# A nanobody against the thioesterase YigI

The target is the medium/long-chain acyl-CoA thioesterase YigI from Gammaproteobacteria.

Target sequence: MSKLASLGYTLCEDMQGFSAIAGPYYEKTELGVVTRALEITEQHLNPQGVVHGGVSLAMMDFVIYRAIGDELTHDKQFATIQLNTNFLAAVKLGDVVYGRGRIQRSTRSVIFAEGELYTETRSTMQGTGIWKVLGSK

Starting nanobody, numbered sequentially along the chain: EVQLVESGGGLVQAGGSLRLSCAASGFTLRIVVSGWYRQAPGKQRVVVASINRKGKIEYPDSVKGRFTISRDNAKNTVYLQMNSLKPEDTAVYYCAKLQIIGVRAKFHWGQGTQVTVSS

This is the structural model for those sequences.
């Protein structure tokens, strides 16, 4: 049983393909607010035994995308136009990394959004970006 | 830090009513949702009412029409009016508040108050 399952997290939907490889990502809803999480295992490490920066980038993109869906209930697809990030602190084997995102501004064609990744003790990444609104799924 | 204190629990006969209160003290900025959870023996803690900053209220079907959440912002207090109580409502009831700072969410719990509904 994963550390996240013992904390009340459940596997996110559609953990297939790259998301399953870069993740798997878990989520927990409390009072209507969703937090997502990743347990760092050996699959997330580079050859030097530290967390690959791409792991954090992939998680940030996932977290923000799902937060956009949470806030804009139903049905549209979104595509990443831009994601800028700052790596704020190291992430280590065995860490649980949490993530949340929120919409800054939503228009008919584009969404400006932000996210943060963090452990129990500190922020590990901040991100901002732009997503294109695609038509109906 | 946010501190939550529940009161109003006790023993009541089936069909009766109770009103729970949850007073919040300490630093309460950016509380965006308040709610009530309950935990029956051997079961997971589950939500039974929530109210957000804009006043949107949600209930699960099991208590809808019987439970009413309300708040008094001047007193930093949230209430749960429980009517037509059934033995299956027996549980420890917890007040919960969700704080958002930036993009992070912090969840605050009270200590819980016992509600026992006798048949």
């Amino acid at each position: 049983m994963s550390k996240l399952a013992s904390l009340g997290y459940t596997l996110c939907e559609d953990m297939q393909g790259f998301s399953a490889i870069a993740g798997p990502y878990y989520e927990k809803t409390e009072l209507g607010v969703v937090t997502r999480a990743l347990e760092i295992t050996e699959q997330h490490l580079n050859p030097q035994g530290v967390v690959h920066g791409g792991v954090s980038l992939a998680m940030m993109d996932f977290v923000i995308y799902r937060a956009i869906g949470d806030e804009l209930t139903h049905d549209k697809q979104f595509a990443t136009i831009q994601l800028n990030t700052n790596f704020l602190a190291a992430v280590k084997l065995g860490d649980v990394v949490y993530g949340r995102g929120r919409i800054q501004r939503s228009t008919r064609s584009v969404i400006f959004a932000e996210g943060e990744l963090y452990t129990e003790t500190r922020s590990t990444m901040q991100g901002t970006g732009i997503w294109k609104v695609l038509g109906s799924k | 830090e946010v501190q939550l204190v529940e009161s109003g629990g006790g023993l009541v006969q089936a069909g009766g009513s109770l009103r729970l209160s949850c007073a919040a003290s300490g630093f309460t900025l950016r509380i965006v949702v308040s709610g009530w959870y309950r935990q029956a023996p051997g079961k997971q803690r589950v939500v039974v009412a929530s109210i957000n900053r804009k006043g949107k209220i949600e209930y699960p079907d099991s208590v809808k029409g019987r439970f009413t959440i309300s708040r008094d912002n001047a007193k930093n207090t949230v209430y749960l009016q429980m009517n037509s109580l059934k033995p299956e409502d027996t549980a420890v009831y917890y007040c919960a508040k969700l704080q958002i700072i930036g993009v992070r969410a912090k969840f605050h719990w009270g200590q819980g108050t016992q509600v026992t509904v006798s048949s």

Every structure here is computed, and every verdict on binding comes from a prediction about the interface rather than a measurement.

## Round 1: p.Leu98Ile

What does p.Leu98Ile do in the nanobody's CDR3? Predicted binding stays about the same. Leu98 rests against the target's Leu31 and Val33, and isoleucine keeps those contacts while also reaching target Glu30. This hydrophobic patch seems to accept either isomer. The starting design remains the baseline.

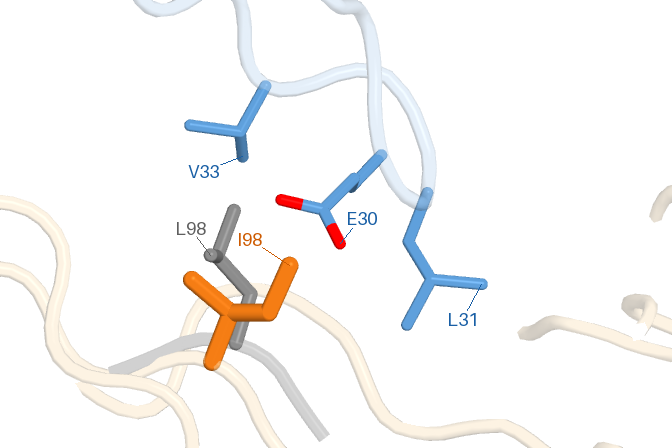
The p.Leu98Ile site, with the old side chain in gray, the new one in orange, and target Glu30, Leu31 and Val33 in blue. In every panel, a dashed line is a polar contact in that particular model; the text goes by what most predictions agree on, which may be fewer bonds.

## Round 2: p.Gly35Ala + p.Ser50Glu

How does the design fare with p.Gly35Ala + p.Ser50Glu, in CDR1 and CDR2? The pair is predicted to diminish binding sharply and is dropped. Both original residues only graze target Leu31, and the variant cannot be placed reliably on the target. Added bulk or the new charge could be responsible, but the two mutations cannot be separated here.

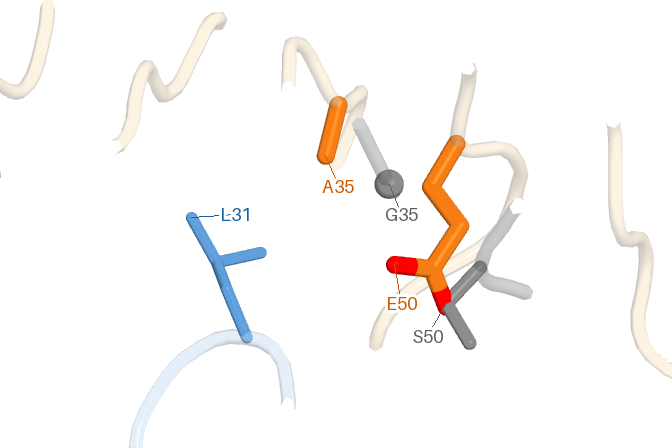
The p.Gly35Ala + p.Ser50Glu sites with target Leu31.

## Round 3: p.Arg104Tyr

What happens when p.Arg104Tyr puts an aromatic ring in CDR3? Binding is predicted to diminish greatly, so the baseline stands. Binder Arg104 lies against the target's Glu116, Tyr118 and Ser123 and forms a salt bridge with Glu116. Tyrosine lacks the positive charge for that bridge, which may be why no dependable complex emerges.

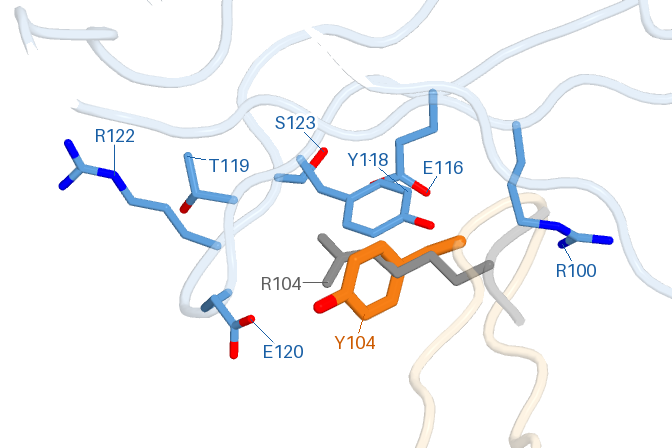
A view of p.Arg104Tyr with target residues including Glu116, Tyr118 and Ser123.

## Round 4: p.Ser34Arg + p.Ser50Thr

What comes of p.Ser34Arg + p.Ser50Thr, in CDR1 and CDR2? Together they are predicted to diminish binding, and neither is kept. Each serine lightly brushes target Leu31, while the variant's position on the target is uncertain. A long, charged arginine may fit poorly in a serine's place, though this round does not isolate it.

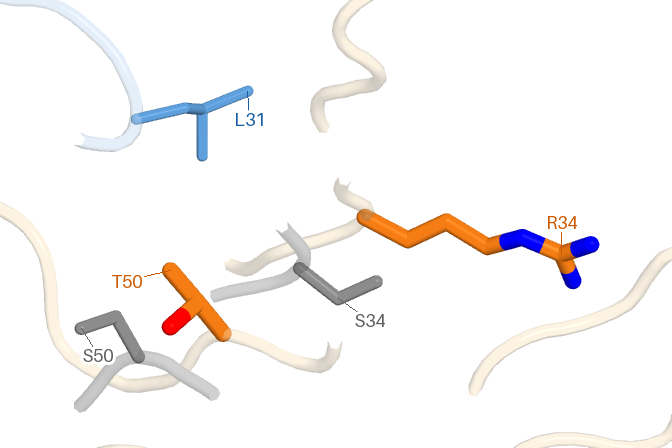
The p.Ser34Arg + p.Ser50Thr sites with target Leu31.

## Round 5: p.Arg104Phe

How does p.Arg104Phe play out in CDR3? It is predicted to diminish binding severely, and Arg104 stays. Phenylalanine could in principle stack on target Tyr118, but it cannot replace the salt bridge to target Glu116, and no convincing arrangement is found. Tyrosine's hydroxyl was therefore probably not the problem in round 3.

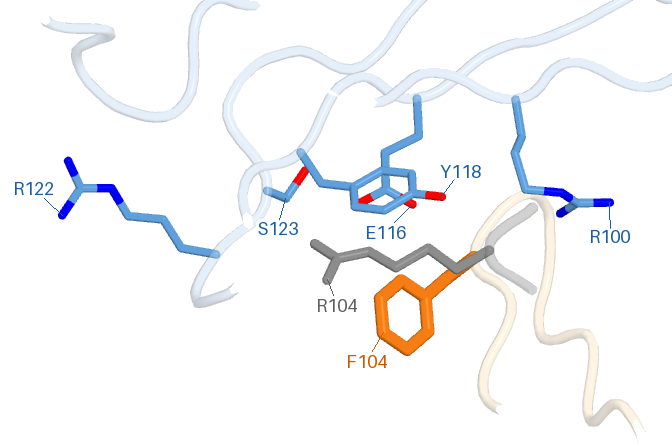
A view of p.Arg104Phe with target residues including Glu116 and Tyr118.

## Round 6: p.Ser50Thr + p.Ile100Leu

Does p.Ser50Thr + p.Ile100Leu, in CDR2 and CDR3, shift the picture? Predicted binding is essentially unchanged, and so the baseline holds. Thr50 skims target Leu31 as serine did. The binder's Ile100 has only glancing contact with target Val33 and Arg100, and leucine makes none that persists. Since Thr50 is tolerated here, Arg34 becomes the likelier cause of the loss in round 4.

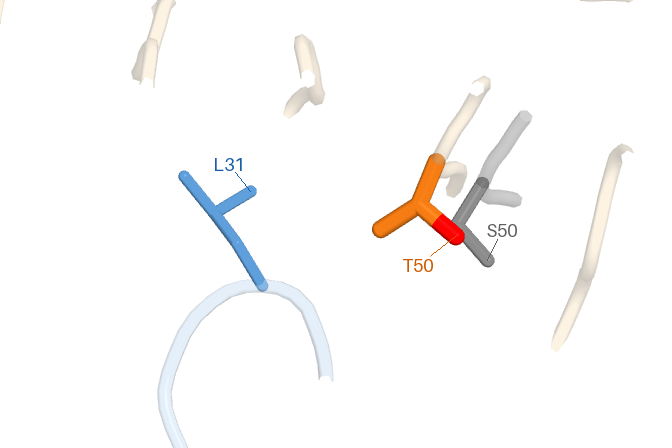
The p.Ser50Thr site with target Leu31.

## Round 7: p.Phe107Ile

What about p.Phe107Ile, near the end of CDR3? This mutation is predicted to boost binding, and it enters the baseline. Phenylalanine and isoleucine both sit against target Glu30 and Leu31, so the contacts alone do not explain the gain. The smaller, branched side chain may fit more comfortably where the target's strand turns into a loop.

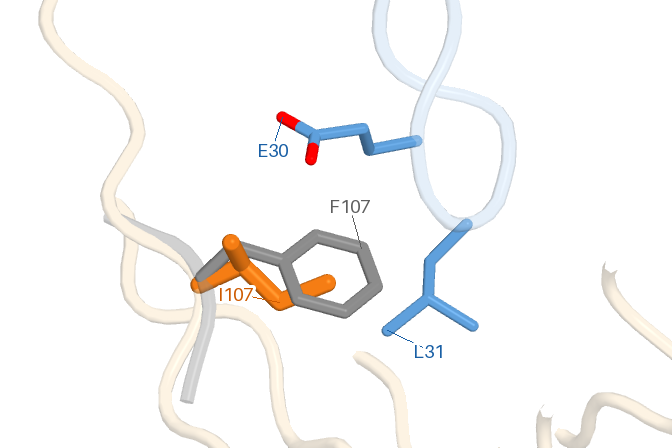
A view of p.Phe107Ile with target Glu30 and Leu31.

## Round 8: p.Leu98Ile + p.Arg104Pro

With Ile107 in place, what does the CDR3 pair p.Leu98Ile + p.Arg104Pro do? It is predicted to diminish binding steeply and is discarded. In the baseline, Leu98 meets target Leu31 and Val33, and Arg104 meets target Glu116 and Tyr118; the variant has no trustworthy placement. Because Ile98 was neutral earlier, suspicion falls on proline, which removes the charge and constrains the backbone.

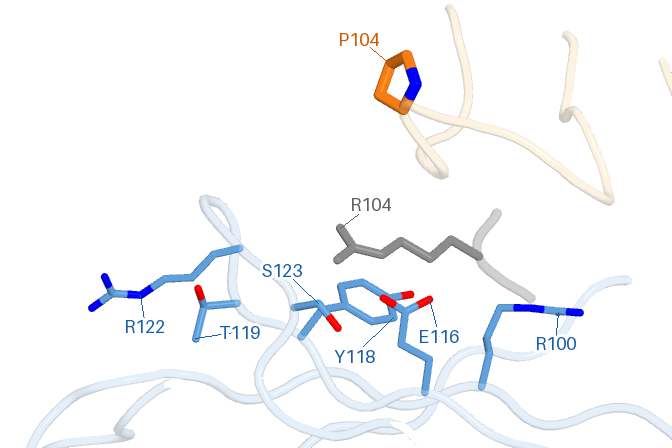
The p.Arg104Pro site, with the variant overlaid on the earlier design's pose, near target Glu116 and Tyr118.

## Round 9: p.Arg104Leu

How does an aliphatic side chain fare in p.Arg104Leu? Binding is predicted to diminish drastically, leaving the baseline as it is. Leucine can mimic part of arginine's hydrocarbon stem but offers no charge to target Glu116, and the complex becomes uncertain. Hydrophobic bulk alone appears insufficient at this CDR3 position.

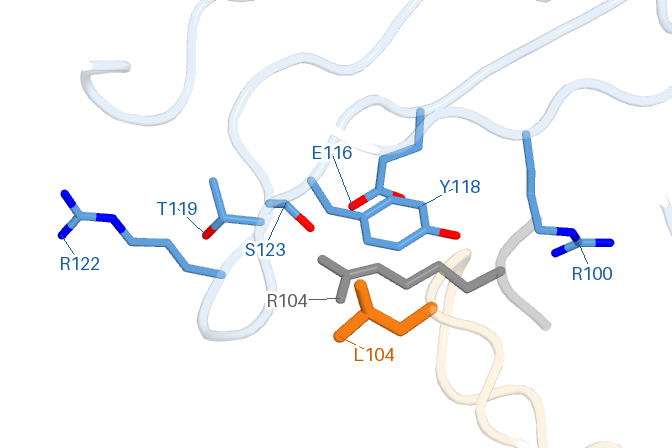
A view of p.Arg104Leu with target residues including Glu116 and Tyr118.

## Round 10: p.Ile100Phe + p.Arg104Tyr

What follows from p.Ile100Phe + p.Arg104Tyr, which adds two rings to CDR3? The combination is predicted to diminish binding heavily and is set aside. Binder Ile100 only grazes target Arg100, whereas Arg104 holds the salt bridge, and the variant finds no reliable fit. Tyr104 alone caused a similar loss earlier, and Phe100 evidently does not rescue it.

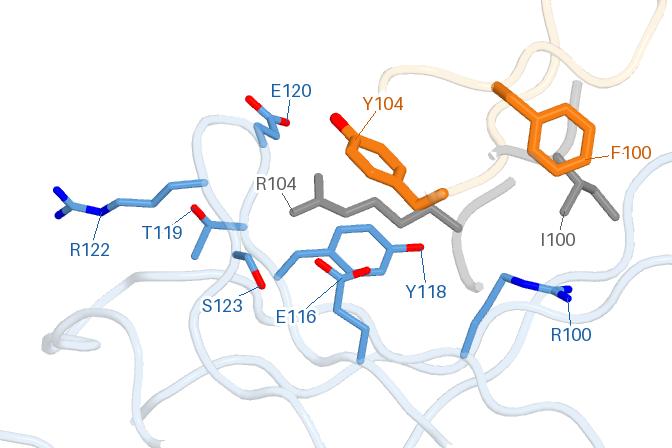
The p.Ile100Phe + p.Arg104Tyr variant overlaid on the earlier design's pose, with target residues including Arg100, Glu116 and Tyr118.

## Round 11: p.Leu98Ile

What does p.Leu98Ile do by itself on the Ile107 baseline? Predicted binding holds roughly level, and Leu98 stays. Ile98 again adds target Glu30 to its contacts with Leu31 and Val33, but binder Ile107 loses touch with target Leu31. The gain and loss may offset each other.

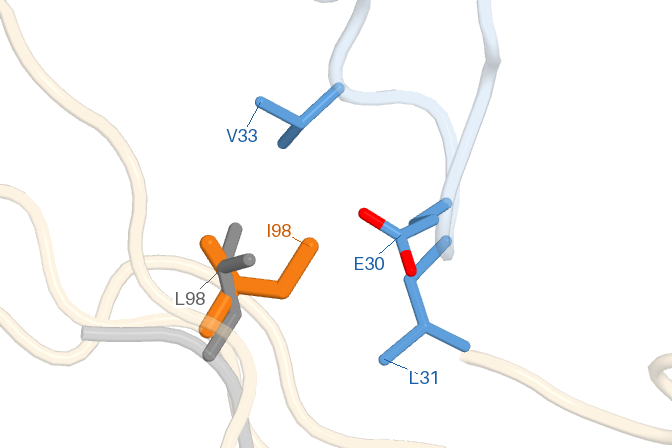
The p.Leu98Ile site with target Glu30, Leu31 and Val33.

## Round 12: p.Ser50Asp

How does CDR2 take a negative charge from p.Ser50Asp? There is little change in predicted binding, and the baseline is retained. Aspartate, like serine, just brushes target Leu31, while binder Ala105 picks up contact with target Val33. Charge at position 50 thus seems unlikely to explain round 2 by itself, leaving glutamate's length or Ala35 as candidates.

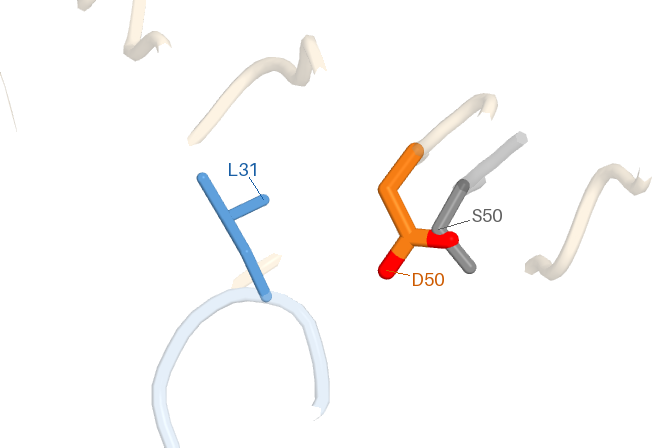
A view of p.Ser50Asp with target Leu31.

## Round 13: p.Lys54Gly + p.Leu98Ile

What is the effect of p.Lys54Gly + p.Leu98Ile, in CDR2 and CDR3? The pair is predicted to boost binding, and both mutations join the baseline. Position 54 has no lasting target contact before or after. As in round 11, Ile98 gains target Glu30 while Ile107 loses target Leu31. Since Ile98 alone was neutral, Gly54 appears to matter, by itself or in combination. The contacts do not show why, though a change in loop flexibility or net charge is possible.

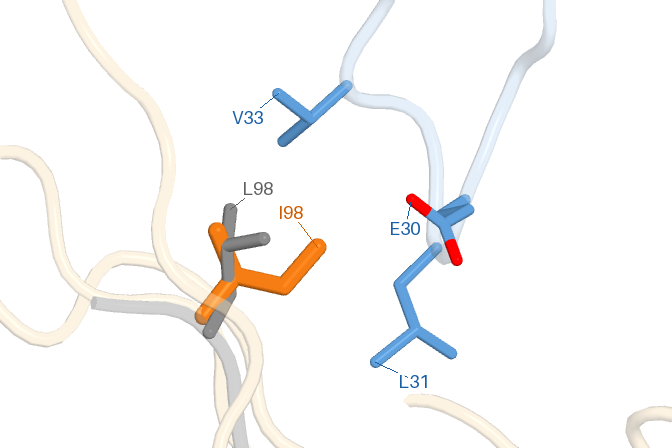
A view of p.Leu98Ile with target Glu30, Leu31 and Val33.

## Round 14: p.Ile98Val + p.Ala105Asn

Where does p.Ile98Val + p.Ala105Asn take CDR3? These mutations are predicted to diminish binding greatly and are not kept. Ile98 covers target Glu30, Leu31 and Val33, and Ala105 nestles against target Arg100, but the variant cannot be positioned with confidence. Valine may be too short, asparagine too large or polar, or both.

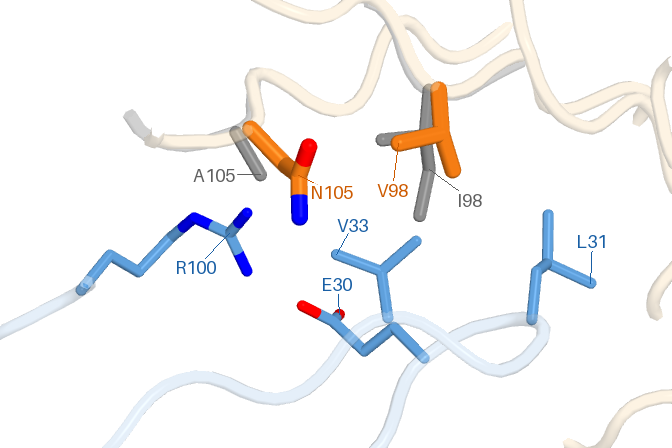
The p.Ile98Val + p.Ala105Asn variant overlaid on the earlier design's pose, with target Glu30, Leu31, Val33 and Arg100.

## Round 15: p.Val32Trp

What does p.Val32Trp bring to CDR1? It is predicted to diminish binding, so valine remains. Binder Val32 makes faint contact with the target's Val33, while tryptophan makes no consistent target contact. The large ring adds no packing across the interface and may disturb the loop instead.

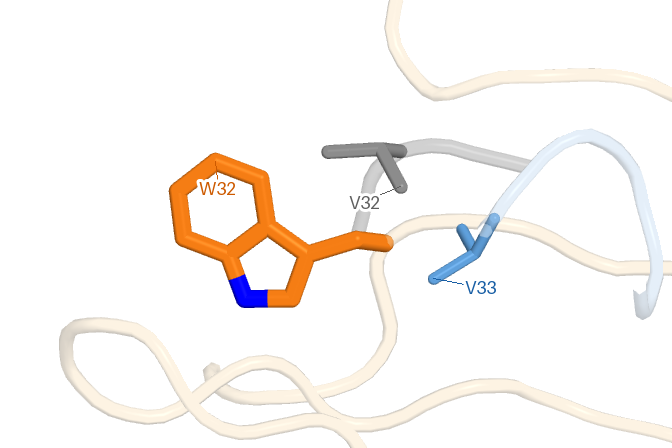
The p.Val32Trp site with target Val33.

## Round 16: p.Arg104Tyr

How does p.Arg104Tyr behave alongside Gly54, Ile98 and Ile107? Once more it is predicted to diminish binding sharply, and it is rejected. Arg104 still leans on target Tyr118 and pairs with target Glu116, and with tyrosine there is no well-defined complex. The accumulated mutations apparently have not made the salt bridge dispensable.

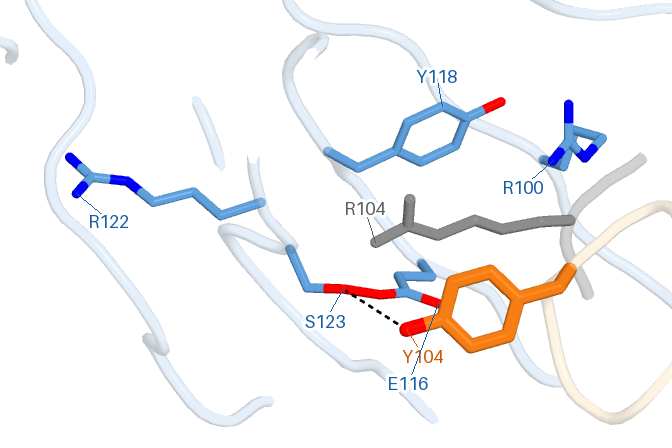
The p.Arg104Tyr site with target residues including Arg100, Glu116 and Tyr118.

## Round 17: p.Val103Leu

What happens when p.Val103Leu lengthens a CDR3 side chain by one carbon? Binding is predicted to get a large boost, and this becomes the baseline. Val103 makes a backbone hydrogen bond to target Arg100 and lies against target Arg102, Glu114 and Glu116. Leucine keeps all of that, adds packing against target Arg100 and Gly115, and gains a backbone hydrogen bond to Glu116. Binder Ala105 also gains a backbone hydrogen bond to target Tyr118.

Arginine and glutamate have hydrocarbon stems, so even charged strands can offer a hydrophobic surface. Leucine plausibly fills it better, settling the loop where its backbone can hydrogen-bond.

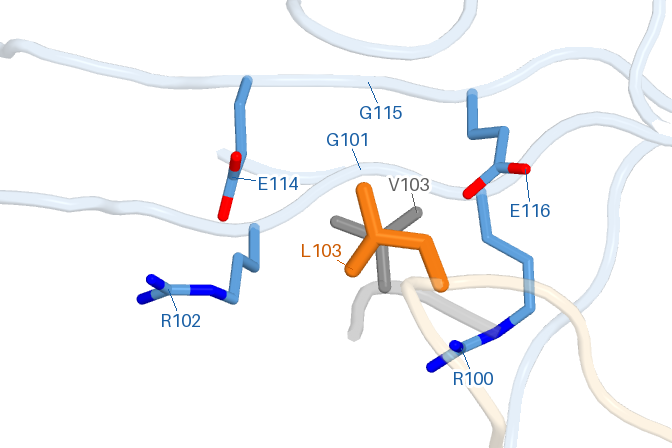
A view of p.Val103Leu with target Arg100, Gly101, Arg102, Glu114, Gly115 and Glu116.

## Round 18: p.Ile101Arg

How does another CDR3 arginine, from p.Ile101Arg, affect the design? It is predicted to diminish binding, and Ile101 is retained. The isoleucine has no stable target contact, and arginine only skims target Glu116, without a salt bridge. These contacts do not explain the loss, although repulsion from other positive charges or an altered loop shape could.

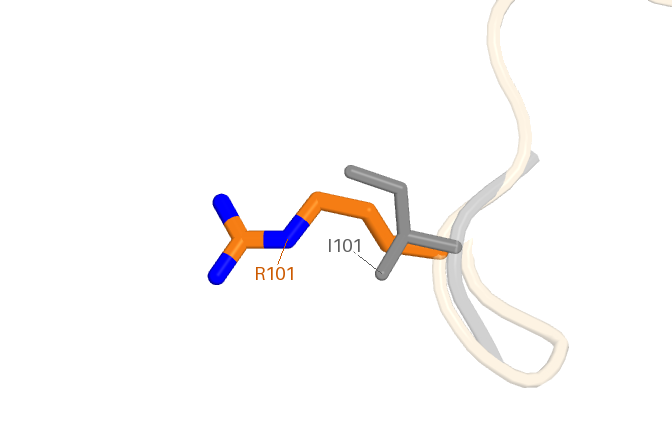
The p.Ile101Arg site, with no target residue close enough to be drawn.

## The resulting design

The best design comes from round 17 and carries p.Lys54Gly + p.Leu98Ile + p.Val103Leu + p.Phe107Ile. Together these are predicted to boost binding greatly over the starting nanobody, with a confidently modelled interface.

Final sequence: EVQLVESGGGLVQAGGSLRLSCAASGFTLRIVVSGWYRQAPGKQRVVVASINRGGKIEYPDSVKGRFTISRDNAKNTVYLQMNSLKPEDTAVYYCAKIQIIGLRAKIHWGQGTQVTVSS

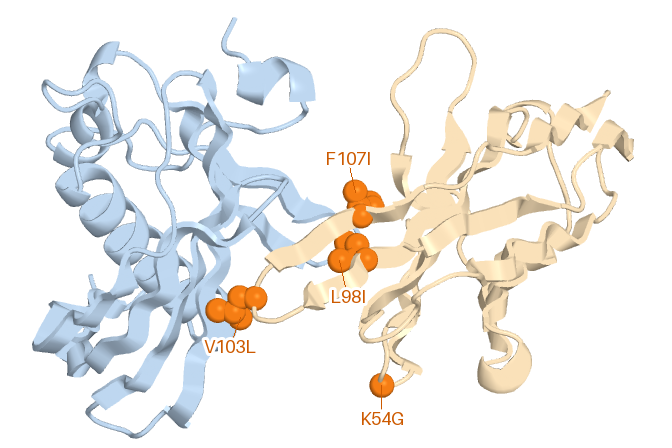
The whole final complex, with the target in pale blue, the binder in pale orange, and side chains that differ from the start as orange spheres.

## What YigI wants from a binder

The predictions favor a CDR3 that lays positions 103 to 105 against the target's strands. Leucine is preferred to valine at 103, where it spans target Arg100, Arg102 and Glu114 to Glu116. Position 104 calls for arginine, paired with target Glu116 and resting on Tyr118. Alanine at 105 fits against target Arg100 while its backbone bonds to Tyr118.

A second patch centers on target Leu31. The binder's Val33 and framework Tyr37 both press against it, and Tyr37 hydrogen-bonds to its backbone. Around this patch the predictions favor medium aliphatic side chains: isoleucine or leucine at 98, and isoleucine over phenylalanine at 107. Away from these main contacts, Gly54 is favored alongside Ile98, and position 50 tolerates serine, threonine or aspartate.

Above all, the predictions argue against replacing Arg104 with an aromatic residue, leucine or proline. They also disfavor Trp32 and Arg101 in the binder, and the pairs Ala35 with Glu50, Arg34 with Thr50, and Val98 with Asn105. On this surface, they reward keeping the salt bridge and making small adjustments to hydrophobic side chains that already meet the target.